# Trying substitutions in a nanobody against S-adenosylmethionine decarboxylase

The target, S-adenosylmethionine decarboxylase proenzyme from Bacillales: MDLKNLALGRHVLIEYYGCTTEIIENNGLIEQYMREAADHAGARVVESVFHHFNPYGVSGAVIIAESHLTIHTWPEYDFASVDVYTCGDEVDPSKAADYLSVKLQAKKTELMEIPRGIAGKIKQFANQRDNKKPEKIEMEKSEG

The starting nanobody: EVQLVESGGGLVQAGGSLRLSCVASGIISSLNNMAWYRQPPGNERDWVATIARYFTDYADSVKGRFTVSRDNAKNTLYLQMNSLEPEDTATYYCWDREREIWGQGTLVTVSS

A model of the two together, with the target as the first chain:
Amino acid sequence: MDLKNLALGRHVLIEYYGCTTEIIENNGLIEQYMREAADHAGARVVESVFHHFNPYGVSGAVIIAESHLTIHTWPEYDFASVDVYTCGDEVDPSKAADYLSVKLQAKKTELMEIPRGIAGKIKQFANQRDNKKPEKIEMEKSEG
Amino acid sequence: EVQLVESGGGLVQAGGSLRLSCVASGIISSLNNMAWYRQPPGNERDWVATIARYFTDYADSVKGRFTVSRDNAKNTLYLQMNSLEPEDTATYYCWDREREIWGQGTLVTVSS
């Protein structure tokens, strides 16, 4: 197995279409369901924060020992977008996504998974960074 | 076009069991957003169970007695109903949430 291609985490992005308006406008239900979704994924919830926007929508985050989940809802479009970012082999973000599809009553769910924290690139730039000795504070420059 | 056809209803005594089937016909990509509802005589249609890819959920009144499942090879959704009670008497419908399609229903009568 090539350790250079291992990733620190799995980042699942989910689009929930055709959700029940009354559910996704409700700050308390959204917090409850997001915390429960983390539990279904096998994650340990640490804390959460949720905010209800005027006039519509809920945005929030659940911090888990294995990273986090976030959500933003658009009740005016019956839509919610969620990300589930996890590390470790015992947490399955797909289970959180599936749980939310049921609890938000989504008519259609679309999912994309992105590996995050590619070990080879982290090591490559950490080594290069350790060898740098700038005279003043510099930000990493983009290649134009 | 997609059509849903329920079957397996009938008369059963309290304490008995039935298995309902819902066959989907037409072009179907998956049975991953389906539900069972029931309509008791003279009442509104009530949610019974939902099945997603990894998760199932049940109304409190049927938890532990009913089990939803699917066979994707047969394009069929099932509802196994055990320990039936007279209050379970209803017409049972399957529902495709994405396409907003109902089946025709199958009548279950539970006698005391």

The site spans a target helix bearing Ser94, Asp98, Tyr99, Val102 and Lys103, nearby His40, and a stretch leading into the strand with Lys107 and Lys108. The binder's CDR2 loop begins against the helix, and CDR3 by the strand. Numbering is sequential along each chain, without an antibody scheme.

All structures here are computed, and every effect on binding is judged from a modelled interface rather than measured. Each trial alters the best design so far, called the template.

## 1. p.Arg53Lys

The binder's Arg53, in CDR2, hydrogen-bonds through its backbone to target Asp98. Should we prioritize p.Arg53Lys when choosing binders to make?

Yes: predicted binding rises, and lysine joins the template. The backbone bond persists, as does the positive charge, so the contacts leave the gain unexplained.

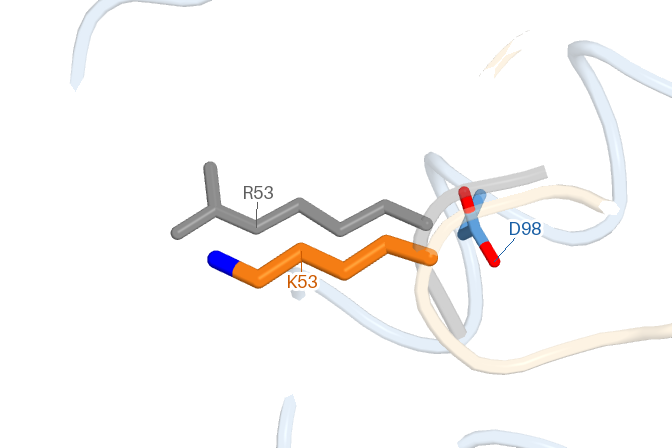
The p.Arg53Lys substitution beside target Asp98, with the old side chain gray, the new one orange and the target's residues blue. Dashes in these pictures mark polar contacts in a single prediction; only those that persist from model to model count as bonds in the text.

## 2. p.Asp57Ser

Further along CDR2, Asp57 forms a salt bridge with target Lys103. How does p.Asp57Ser change binding?

It erodes predicted binding severely, and the template stands. The variant cannot be placed on the target with confidence. Serine is polar but uncharged, so the missing partner for the lysine is the likely cause.

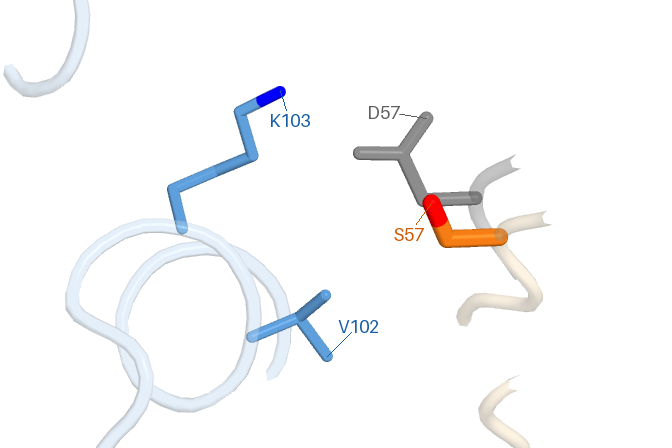
The p.Asp57Ser substitution with target Val102 and Lys103.

## 3. p.Thr56Ala

Thr56, also in CDR2, has no lasting contact with the target. Does p.Thr56Ala reduce affinity?

No, predicted affinity increases, and we carry alanine forward. It makes no consistent contact either, while the binder's Glu100 stops packing against target Lys107. Removing a branched side chain might let the loop settle more comfortably, but the contacts offer no explanation.

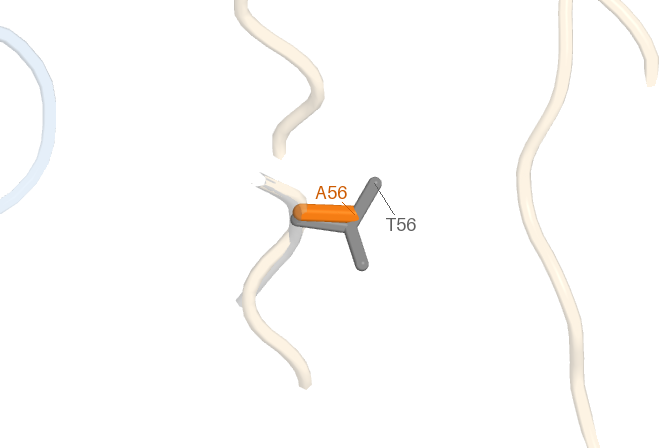
The p.Thr56Ala substitution, with no target residue near enough to draw.

## 4. p.Asp57Leu

We return to the binder's Asp57, still paired with target Lys103. Would p.Asp57Leu bind more weakly than the template, or more strongly?

Much more weakly, by prediction, so aspartate stays. Leucine only grazes target Val102 and Lys103. The binder's Phe55 trades its backbone bond to target Asp98 for packing, and CDR3 contacts shuffle around target Lys107. A hydrophobic side chain apparently cannot replace the charge pair.

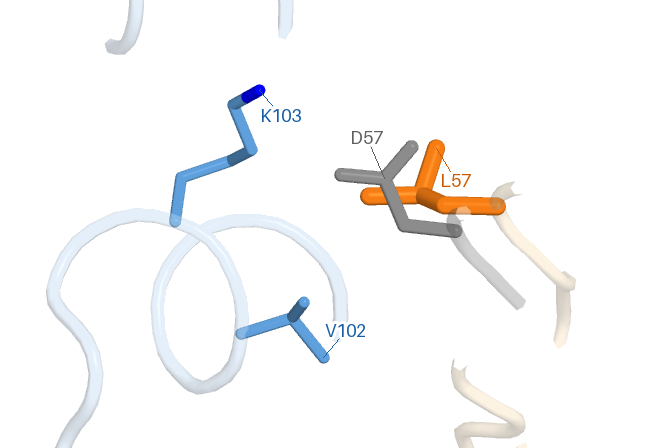
The p.Asp57Leu substitution with target Val102 and Lys103.

## 5. p.Phe55Leu

Phe55 in CDR2 rests against target His40, Tyr99, Val102 and Lys103, and its backbone bonds to target Asp98. Does p.Phe55Leu deserve priority?

No: predicted binding falls steeply, and we keep phenylalanine. No reliable arrangement of the complex emerges. Leucine is hydrophobic too, but probably lacks the broad, flat face needed to cover this patch.

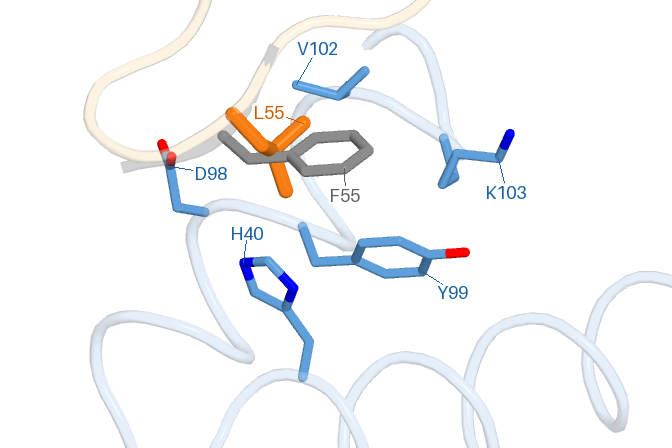
The p.Phe55Leu substitution among target His40, Asp98, Tyr99, Val102 and Lys103.

## 6. p.Asn33Tyr

Over in CDR1, Asn33 hydrogen-bonds to the backbone of target Ala106 and Lys107. What does p.Asn33Tyr do to binding?

It weakens predicted binding, and the template is unchanged. Tyrosine bonds to target Asp98 instead. The binder's Arg97 leaves target Gln105 and bonds to the Ala106 backbone, while binder Glu98 and Glu100 lose their salt bridges to the strand's lysines. The bulky ring may unsettle CDR3 at a cost its new bond cannot repay.

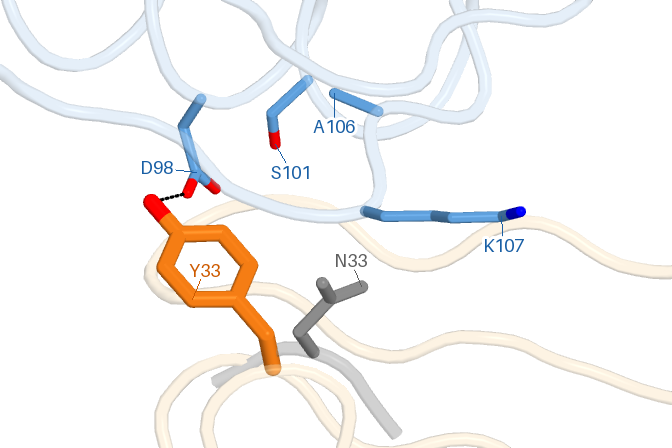
The p.Asn33Tyr substitution with target Asp98, Ser101, Ala106 and Lys107.

## 7. p.Arg97Gly

Arg97 in CDR3 lies against target Gln105 and Lys107. Does p.Arg97Gly lower affinity?

No, computed affinity goes up, and glycine enters the template. Its backbone hydrogen-bonds to target Lys108. The binder's framework now takes part, with Tyr37 against target Lys107 and Trp47 against Gln105, and binder Phe55 adds packing on target Asp98.

There are losses too: binder Glu98 and Glu100 give up their salt bridges, and Tyr54 leaves target Ser94. Still, removing a long, positive side chain beside a lysine-bearing strand plausibly lets the binder sit closer.

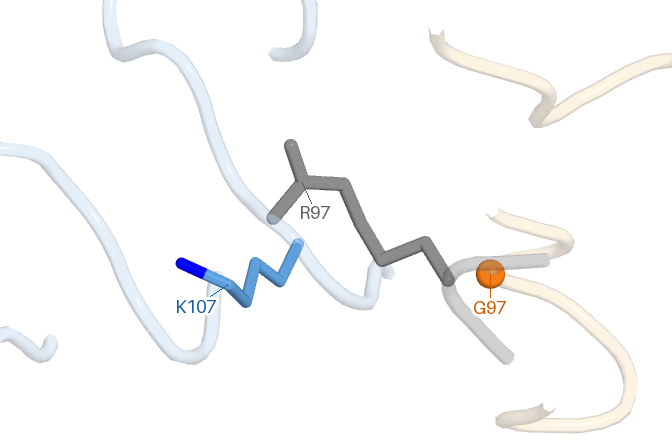
The p.Arg97Gly substitution near target Lys107, with the old binder superimposed on the new pose.

## 8. p.Tyr54Asp

Back in CDR2, Tyr54 leans on target Lys95 and Asp98, and bonds to the latter through its backbone. Should we expect weaker or stronger binding from p.Tyr54Asp?

Far weaker, the prediction says, so tyrosine remains. The variant finds no dependable binding position. Aspartate removes the ring's packing surface and brings negative charge toward target Asp98, and either could be responsible.

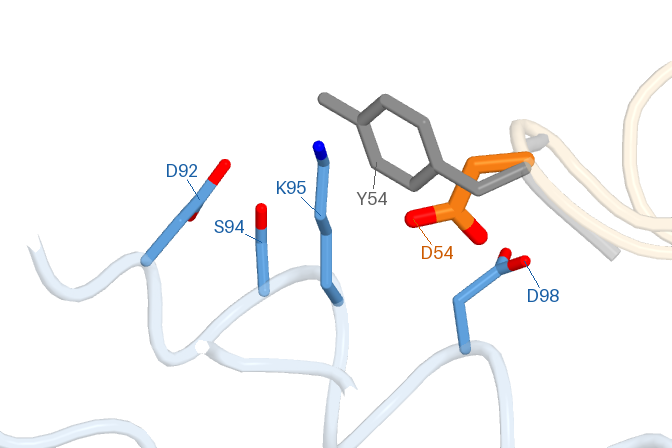
The p.Tyr54Asp variant overlaid on the earlier design's pose, with target Asp92, Ser94, Lys95 and Asp98.

## 9. p.Arg99Ser

The binder's Arg99, in CDR3, makes no consistent contact with the target. Is p.Arg99Ser one to prioritize?

No: predicted binding drops sharply, and arginine stays. The placement of the binder becomes uncertain, which the contacts do not account for. Perhaps arginine supports the shape of CDR3 among its acidic neighbours.

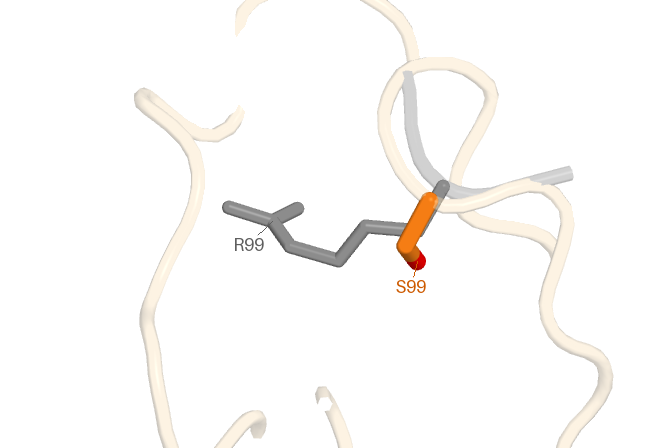
The p.Arg99Ser substitution, with no target residue within drawing range.

## 10. p.Glu98Asp

Next door in CDR3, the binder's Glu98 hydrogen-bonds through its backbone to target Lys108. How does p.Glu98Asp affect binding?

It boosts predicted binding, and this variant becomes the template. Aspartate keeps both the backbone bond and the negative charge. The shorter side chain may steady the turn beside binder Gly97, though no new contact shows why it helps.

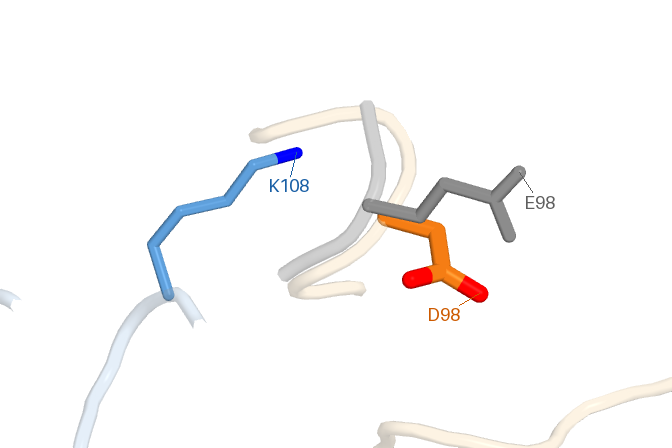
The p.Glu98Asp substitution beside target Lys108.

## 11. p.Lys53Arg

Lys53 in CDR2 still has its backbone bond to target Asp98. Does restoring the original residue, with p.Lys53Arg, reduce affinity?

No, predicted affinity holds about steady, and the template keeps lysine. Arginine makes the same bond. Lysine's earlier advantage does not reappear, so it may have depended on the rest of the design.

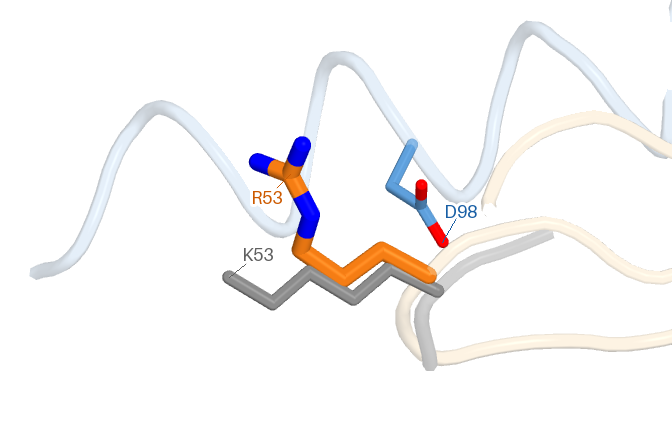
The p.Lys53Arg substitution beside target Asp98.

## 12. p.Phe55Ile

The binder's Phe55 now contacts target His40, Lys95, Asp98, Tyr99 and Val102, and retains its backbone bond to Asp98. Would p.Phe55Ile bind more loosely than the template, or more tightly?

Far more loosely, as modelled, so phenylalanine stays. Isoleucine preserves the bond and reaches His40, Tyr99 and Val102, but no longer packs against Lys95 or Asp98. Binder Tyr54 gains a hydrogen bond to target Ser94, yet binder Thr50 loses target Val102 and binder Trp102 loses target Lys107. As with leucine, a smaller aliphatic group seems a poor substitute for the ring.

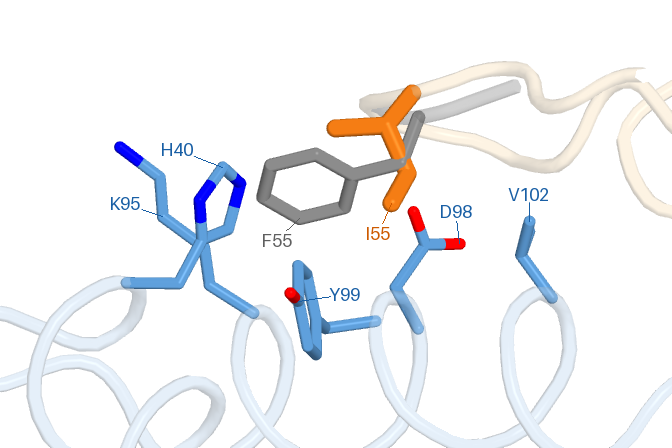
The p.Phe55Ile substitution among target His40, Lys95, Asp98, Tyr99 and Val102.

## 13. p.Asp57Pro

The binder's Asp57 now packs against target Val102 and Lys103 while keeping its salt bridge. Should p.Asp57Pro be a priority?

No: computed binding falls heavily, and aspartate is retained. The variant has no convincing docked position. Proline may distort the backbone, but it shares with serine and leucine the loss of negative charge, the simplest explanation for all three.

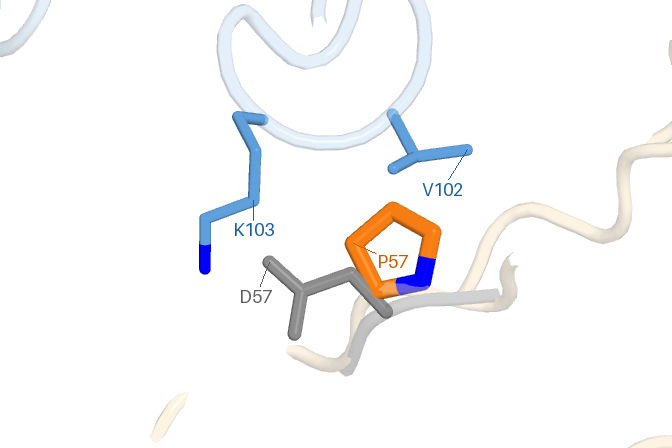
The p.Asp57Pro variant overlaid on the earlier design's pose, with target Val102 and Lys103.

## 14. p.Lys53Ala

The binder's Lys53 holds the target through its backbone bond to Asp98. What happens to binding with p.Lys53Ala?

Predicted binding erodes greatly, so lysine remains. Alanine keeps the bond, and the contacts alone cannot explain the drop. Since lysine and arginine both serve, a long, positive side chain may help by attracting target Asp98 from a distance or by supporting the loop.

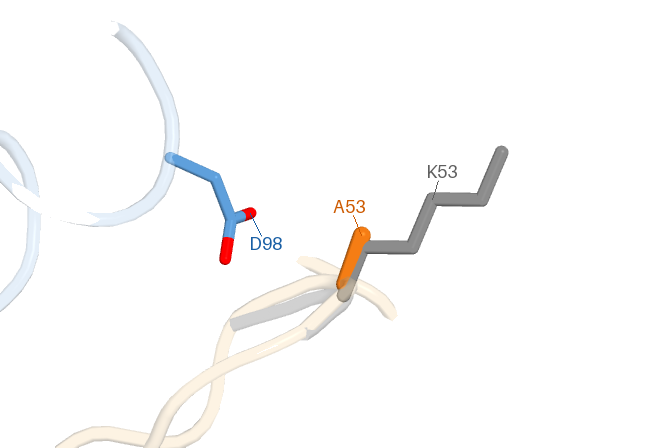
The p.Lys53Ala substitution beside target Asp98.

## 15. p.Ala52Arg

Ala52 in CDR2 just brushes target Asp98, Ser101 and Val102. Does p.Ala52Arg reduce affinity?

Yes, predicted affinity decreases drastically, and the template keeps alanine. No trustworthy complex is found. Arginine could in principle pair with target Asp98, but there is probably too little room for it against the helix.

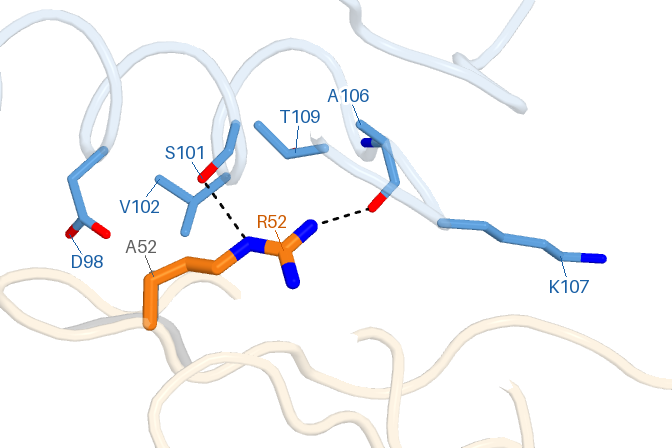
The p.Ala52Arg substitution with target Asp98, Ser101, Val102, Ala106, Lys107 and Thr109.

## What does this target want from a binder?

The best design is p.Arg53Lys/p.Thr56Ala/p.Arg97Gly/p.Glu98Asp. It is predicted to bind far better than the starting nanobody, and its interface is modelled with confidence.

Its sequence: EVQLVESGGGLVQAGGSLRLSCVASGIISSLNNMAWYRQPPGNERDWVATIAKYFADYADSVKGRFTVSRDNAKNTLYLQMNSLEPEDTATYYCWDGDREIWGQGTLVTVSS

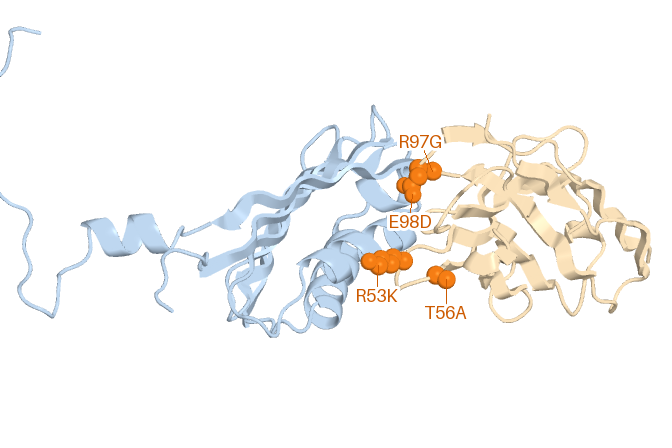
The final complex, with the target pale blue, the binder pale orange and the side chains that differ from the start as orange spheres.

Along the target's helix, the predictions favor aromatic rings at binder positions 54 and 55, covering target Lys95, Asp98, Tyr99, Val102 and nearby His40. They also favor aspartate at 57 to pair with target Lys103, lysine or arginine at 53, and small residues at 52 and 56.

Along the strand, they favor binder Gly97 and Asp98, whose backbones bond to target Lys108, where binder Glu100 adds a salt bridge. The binder's Tyr37, Trp95 and Trp102 gather around target Lys107, and Trp47 meets Gln105, although these aromatic positions remain untested.

The predictions argue against an uncharged residue at binder position 57, an aliphatic one at 55, aspartate at 54 and extra bulk at 33 or 52. They also warn against trimming the binder's Lys53 or Arg99: a side chain with no steady target contact can still matter.